# Designing a minibinder against a Bacteroidales hemagglutinin

A tyrosine, offering both an aromatic ring and a hydroxyl group, sits amid the largely helical binding site on this Bacteroidales hemagglutinin. The starting binder, 63 residues long, laid two helices across it. All structures, and every gain or loss of binding described here, were computed and not checked by experiment.

Target sequence: MATAAAADTARDQAWRGVNNYLTAMLAHPDEEKRTLARMFKDEFDKYGDPTNLSQTEESGVLHNLLQDTRSYASHLTEPIYLDAWLNDLNAKEEAFLEAVAARNRSEASRAARIGQVKETRTAAETAYRTLVDTVNALALLNGDADYADFIDHVNAMIDRQKQVIKTRATNHAKKKEDEKPGELS

Starting binder: MRRVSRRERRRARRRLTRLKDEFRRELDEYLDYLDDPDEAIEISSIFQENLAFLERILERLAR

Backbone model:
Amino acid sequence: MATAAAADTARDQAWRGVNNYLTAMLAHPDEEKRTLARMFKDEFDKYGDPTNLSQTEESGVLHNLLQDTRSYASHLTEPIYLDAWLNDLNAKEEAFLEAVAARNRSEASRAARIGQVKETRTAAETAYRTLVDTVNALALLNGDADYADFIDHVNAMIDRQKQVIKTRATNHAKKKEDEKPGELS
Amino acid sequence: MRRVSRRERRRARRRLTRLKDEFRRELDEYLDYLDDPDEAIEISSIFQENLAFLERILERLAR
């Protein structure tokens, strides 16, 4: 099993490979290939270069990127043949997550981490609220449609976050009842 | 909307950038303490989408 650091490097290389392939295909002499490359490259460009982000931020970006590109499933093979590239990227991300999970299982200081989880969550929520409140104030003062679109986007994402919390609570209750590892994929 | 000067737009952009970066730091710290990587990814993916959208707004404020 690769270390988290080695797996992190491997997924960085896979992302760069896909990005470089798409960049090259933007200049392909076949118009259909150029059009598809533009479409997928736009999805990649949405998030910038995730290899410069923290390991966890990068995983969030890669999850989104793989989800977004899979929405074009009918275009992943002919004529651009992106499927092998994305499958490799997905495998490298899965290997990274497995390495992190293995590290976390071996760590002895879980109780100290629980206290830090609550404290750091509160700090993140406060910072997020301040950011959103500032955007709301600017939307009101400036009347710019872009601020309103951001707020609508944020509201939709809050509903997704509430669902994540609800799912975690349900899984926690199931874990108590079963008193066994919850191992569903 | 002639009431918002270029100076005021630059100031707003700077403030939002600082708040965005502060939030990124606090979120990253929170997610690093989570034991379950699937939970961390779900949360990170939501906020990375929000941050990408905000970045587009910040780019429009610049020009």

Each round made substitutions in the binder and compared the result with the running best.

## Round 1

Leucine 19 to lysine was paired with leucine 34 to glycine. Leu19, in the first helix, lay against the target's Thr130, Leu131 and Thr134, while Leu34, in the connecting loop, touched target Val117.

The pair was predicted to destabilize the complex greatly and was dropped. No reliable pose emerged. Burying a charge and removing a nonpolar side chain could each have been costly.

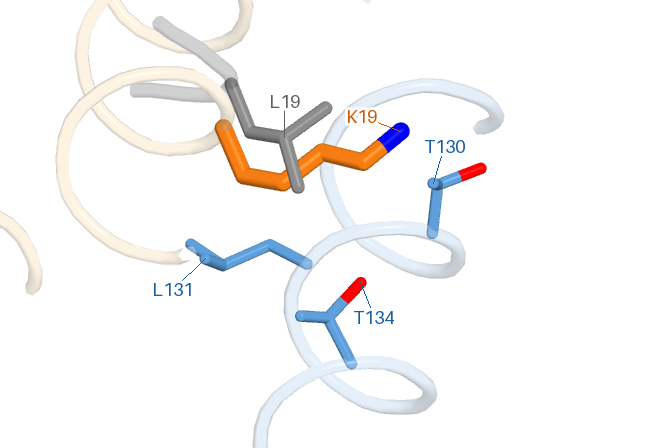
Leucine 19 to lysine near target Thr130, Leu131 and Thr134, with the old side chain gray, the new one orange and target residues blue. Throughout, dashed lines are the polar contacts of just the one model drawn; the text goes by what most predictions agree on, which may be fewer bonds.

## Round 2

The substitution was serine 45 to alanine, in the second helix. Ser45 rested on target Gly60 and His63 and made a backbone hydrogen bond with Asn64.

Predicted affinity was essentially unchanged, and serine stayed. Alanine kept these contacts, suggesting that the hydroxyl contributed little.

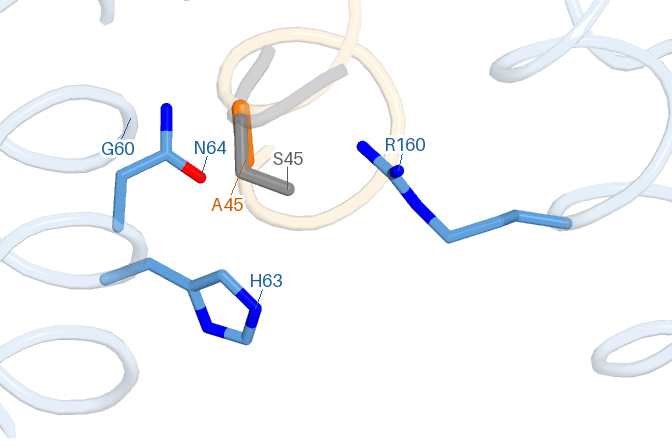
Serine 45 to alanine beside target Gly60, His63 and Asn64.

## Round 3

Valine 4 to proline accompanied alanine 12 to asparagine. Val4, in the opening loop, touched target Asn142, and Ala12, in the first helix, touched target Leu138.

This design came out ahead in the prediction and became the running best. Both new residues kept those partners, while binder Arg9 gained a salt bridge to target Asp146 and binder Arg60 lost one. Proline may have stiffened the terminus, but neither substitution could be credited alone.

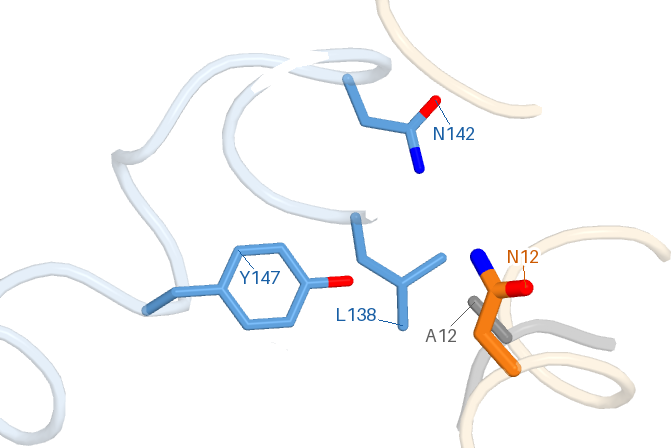
Alanine 12 to asparagine near target Leu138, Asn142 and Tyr147.

## Round 4

Glutamate 29 to alanine and tyrosine 33 to alanine altered the end of the first helix. Both old residues touched target Thr120, and Tyr33 also covered Arg113, Gln116 and Val117.

Together they were expected to enhance affinity, and both were carried forward. Ala29 still met Thr120, and Ala33 still met Gln116 and Val117. Binder Phe47 and Asn50 gained packing, so the smaller, helix-favoring alanines may have let the whole binder settle better.

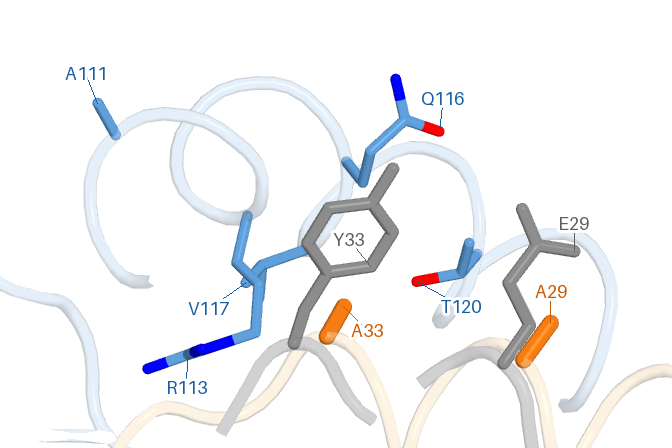
Glutamate 29 to alanine and tyrosine 33 to alanine facing target Arg113, Gln116, Val117 and Thr120.

## Round 5

Phenylalanine 47 to tyrosine added a hydroxyl to a second-helix ring that lay against target Tyr128 and Met157.

The substitution was computed to be unfavorable and was discarded. Tyr47 of the binder kept Tyr128 and hydrogen-bonded to target Gln161, but left Met157. The new bond apparently did not repay the lost nonpolar packing.

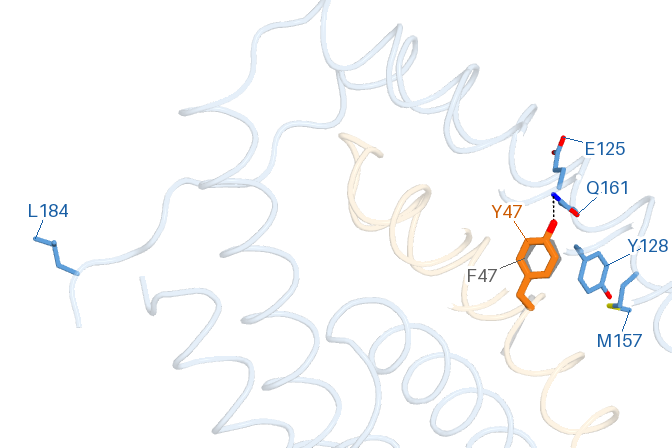
Phenylalanine 47 to tyrosine among target Tyr128, Met157 and Gln161.

## Round 6

Leucine 54 to valine shortened a second-helix side chain that contacted target Leu131 and Phe150.

The variant came out behind in the prediction, so leucine remained. Valine only grazed Leu131 and lost Phe150, probably because it was too short to fill this hydrophobic patch.

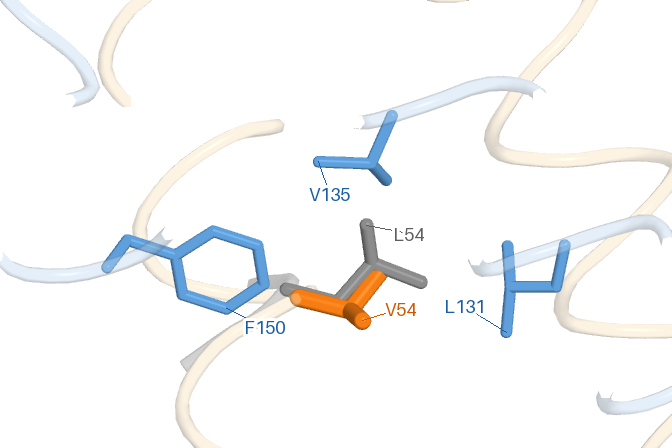
Leucine 54 to valine near target Leu131, Val135 and Phe150.

## Round 7

Aspartate 28 to tryptophan was combined with phenylalanine 53 to tryptophan. Asp28, in the first helix, hydrogen-bonded to target Ser54 and sat against the like-charged Glu57. Phe53, in the second, touched target Asp149, Phe150 and His153.

The combination was expected to reduce affinity and was not kept. Trp28 scarcely reached Ser54, Trp53 retained only His153, and binder Asn50 lost its hydrogen bond to target Tyr128. One or both large rings presumably fitted poorly.

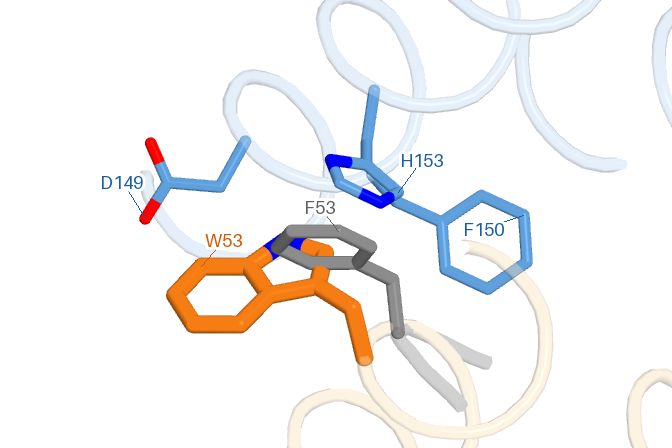
Phenylalanine 53 to tryptophan beside target Asp149, Phe150 and His153.

## Round 8

Alanine 29 to arginine came with arginine 56 to glutamine. Ala29 touched target Thr120, while Arg56, in the second helix, only brushed target Lys46 and Asp149.

The prediction was about level, and the running best stood. Arg29 still met Thr120 and Gln56 made only slight contact with Asp149, suggesting two tolerant positions. Small size at position 29 therefore seemed inessential.

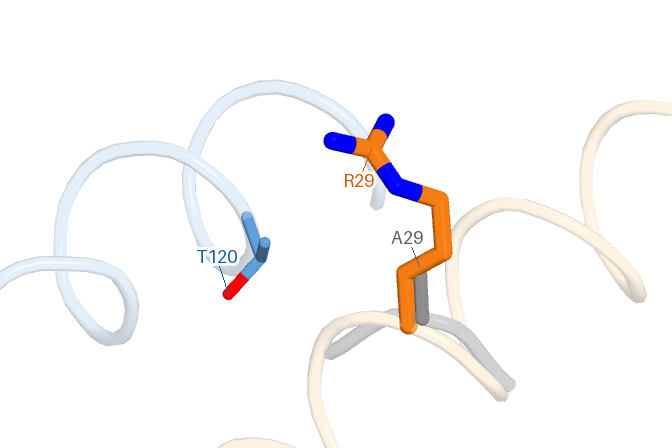
Alanine 29 to arginine next to target Thr120.

## Round 9

The substitutions were arginine 15 to glutamate and isoleucine 41 to lysine. Arg15, in the first helix, leaned on target Thr134. Ile41, early in the second, contacted target Ser59, His63 and Leu97.

Computed binding hardly moved, and neither was adopted. Glu15 had no persistent partner, whereas Lys41 kept isoleucine's contacts, probably through the hydrocarbon part of its side chain.

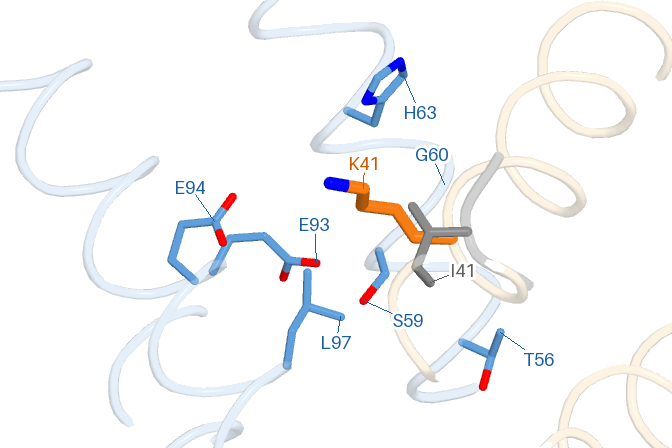
Isoleucine 41 to lysine near target Ser59, His63 and Leu97.

## Round 10

Arginine 15 to glutamate was tried alone, again replacing the side chain on target Thr134.

It was computed to be roughly neutral, and arginine stayed. Glutamate again made no lasting contact, so this one seemed dispensable. By inference, the lysine of round 9 had also been nearly neutral.

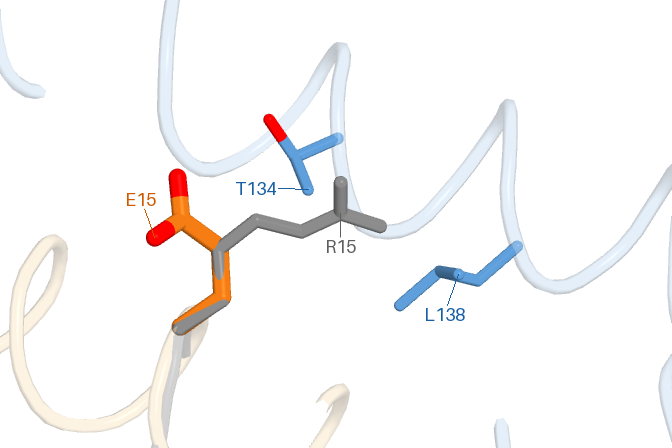
Arginine 15 to glutamate near target Thr134 and Leu138.

## Round 11

Isoleucine 41 to threonine put a smaller, polar residue where isoleucine touched target Ser59, His63 and Leu97.

This was predicted to stabilize the complex greatly and gave a new running best. Thr41 kept Ser59 and His63, binder Pro37 took over Leu97, and binder Glu49 gained a salt bridge to target Lys46. A compact, uncharged side chain may have suited these polar neighbors, although the contacts did not fully explain so large a gain.

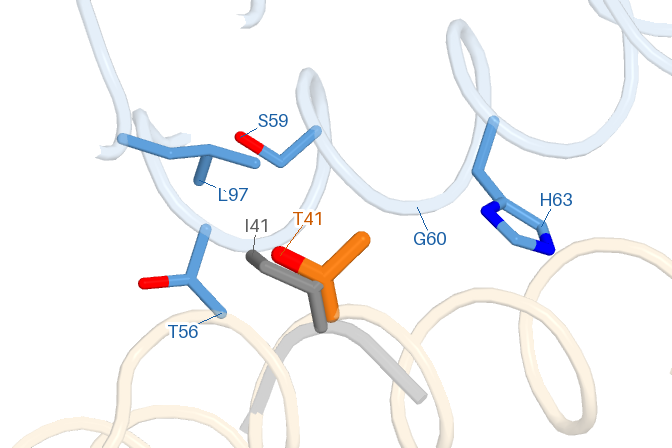
Isoleucine 41 to threonine beside target Ser59, His63 and Leu97.

## Round 12

Leucine 27 to tyrosine enlarged a first-helix residue that had only skimmed target Ala124.

The design came out far behind in the prediction and was set aside. Tyr27 pressed against Ala124 and hydrogen-bonded to target Gln161, but binder Leu19, Asp32 and Pro37 lost contacts with target Thr130, Thr56 and Leu97, respectively. The ring may have wedged the binder out of position.

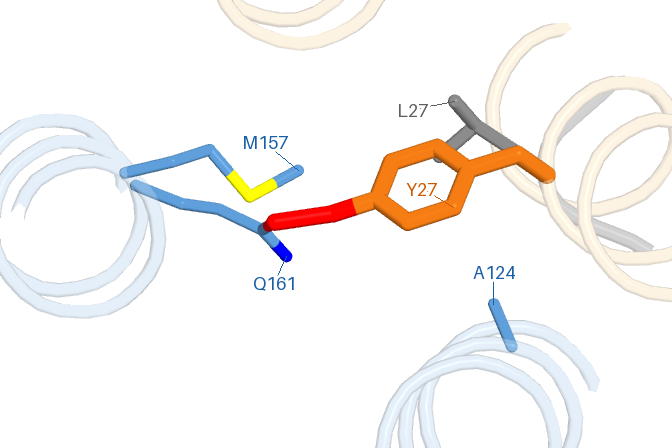
Leucine 27 to tyrosine near target Ala124, Met157 and Gln161.

## Round 13

Methionine 1 to isoleucine was joined by threonine 41 to aspartate. The terminal Met1 touched target Gly143, and Thr41 lay on target Ser59 and His63.

The pair was computed to be unfavorable, and both were rejected. Ile1 merely grazed target Leu140 through Gly143, Asp41 held no stable contact, and binder Arg24 lost its salt bridge to target Glu57. A short, charged side chain may have been a poor match at position 41, though its effect was not isolated.

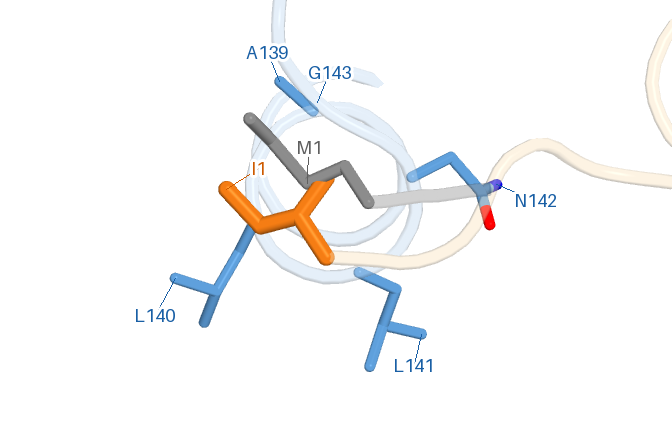
Methionine 1 to isoleucine near target Leu140, Leu141, Asn142 and Gly143.

## Round 14

Glutamine 48 to arginine and leucine 54 to isoleucine both altered the second helix. Gln48 lay across target Glu57, Gly60 and Val61, and Leu54 contacted target Leu131 and Phe150.

Affinity was expected to fall sharply, so the running best was retained. Arg48 formed a salt bridge with Glu57 but gave up glutamine's packing, and binder Arg24 lost its own bridge to Glu57. The arginines may have competed for one partner. Ile54 kept leucine's contacts, yet, like valine, it branches near the backbone and may have suited the helix less well.

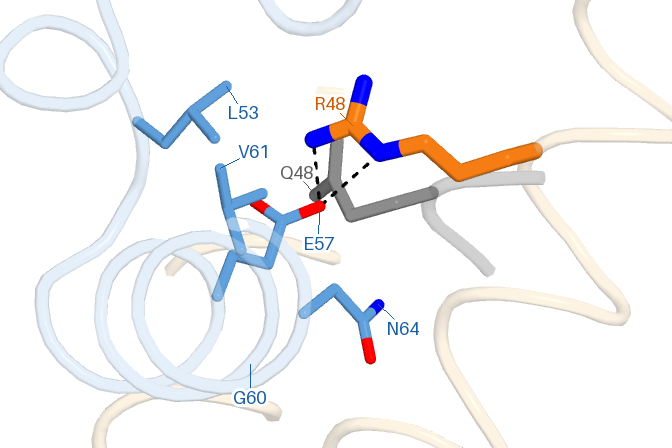
Glutamine 48 to arginine near target Glu57, Gly60 and Val61.

## Round 15

Arginine 60 to tyrosine changed the end of the second helix. Arg60 touched target Asp146, hydrogen-bonded to its backbone and formed a salt bridge with Asp149.

The substitution was predicted to destabilize the complex and was not kept. Tyr60 instead touched and hydrogen-bonded to target Asp144, and binder Arg9 lost its bridge to Asp146. This acidic patch probably preferred a positive charge.

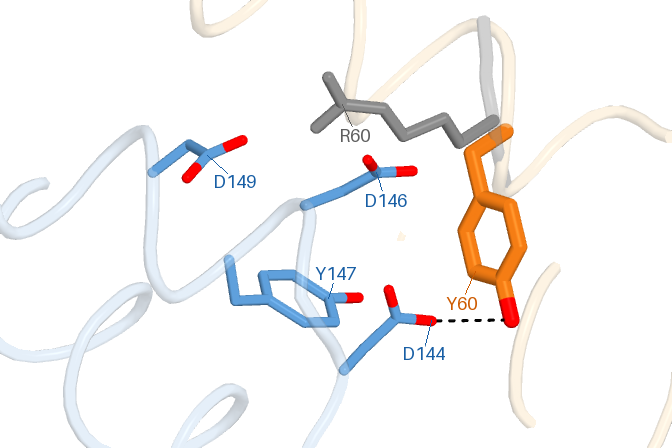
Arginine 60 to tyrosine among target Asp144, Asp146 and Asp149.

## The final design

The best design overall came from round 11 and carried Pro4, Asn12, Ala29, Ala33 and Thr41. It came out far ahead of the start in the prediction, with a confidently modelled interface.

Final binder: MRRPSRRERRRNRRRLTRLKDEFRRELDAYLDALDDPDEATEISSIFQENLAFLERILERLAR

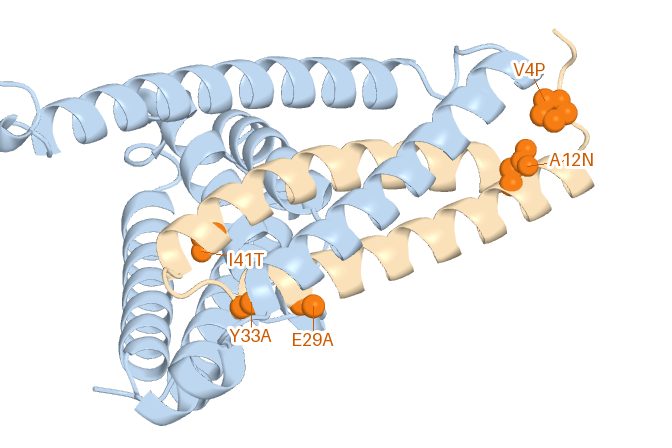
The final complex, with the target pale blue, the binder pale orange and side chains that differ from the start as orange spheres.

## What this target wants

The predictions favored a nonpolar center, with binder Phe47 on target Tyr128 and Met157 and binder Leu54 on target Leu131 and Phe150. Binder Leu19 and Phe53 extended this packing, though they were tested only in paired substitutions. Binder Asn50, never varied, hydrogen-bonded to target Tyr128 and His153.

Around that center, they favored threonine at binder position 41, facing target Ser59 and His63, and arginine at 60, facing the target's aspartates. Less certainly, they supported glutamine at 48, aspartate at 28 and alanine at 33. Binder positions 15, 29, 45 and 56 appeared tolerant.

They argued against a bulky ring at binder position 27, a hydroxyl on the ring at 47, a shorter side chain at 54 and, tentatively, charge at 19 or aspartate at 41. A new hydrogen bond or salt bridge repeatedly failed to improve predicted binding when it came at the expense of existing packing.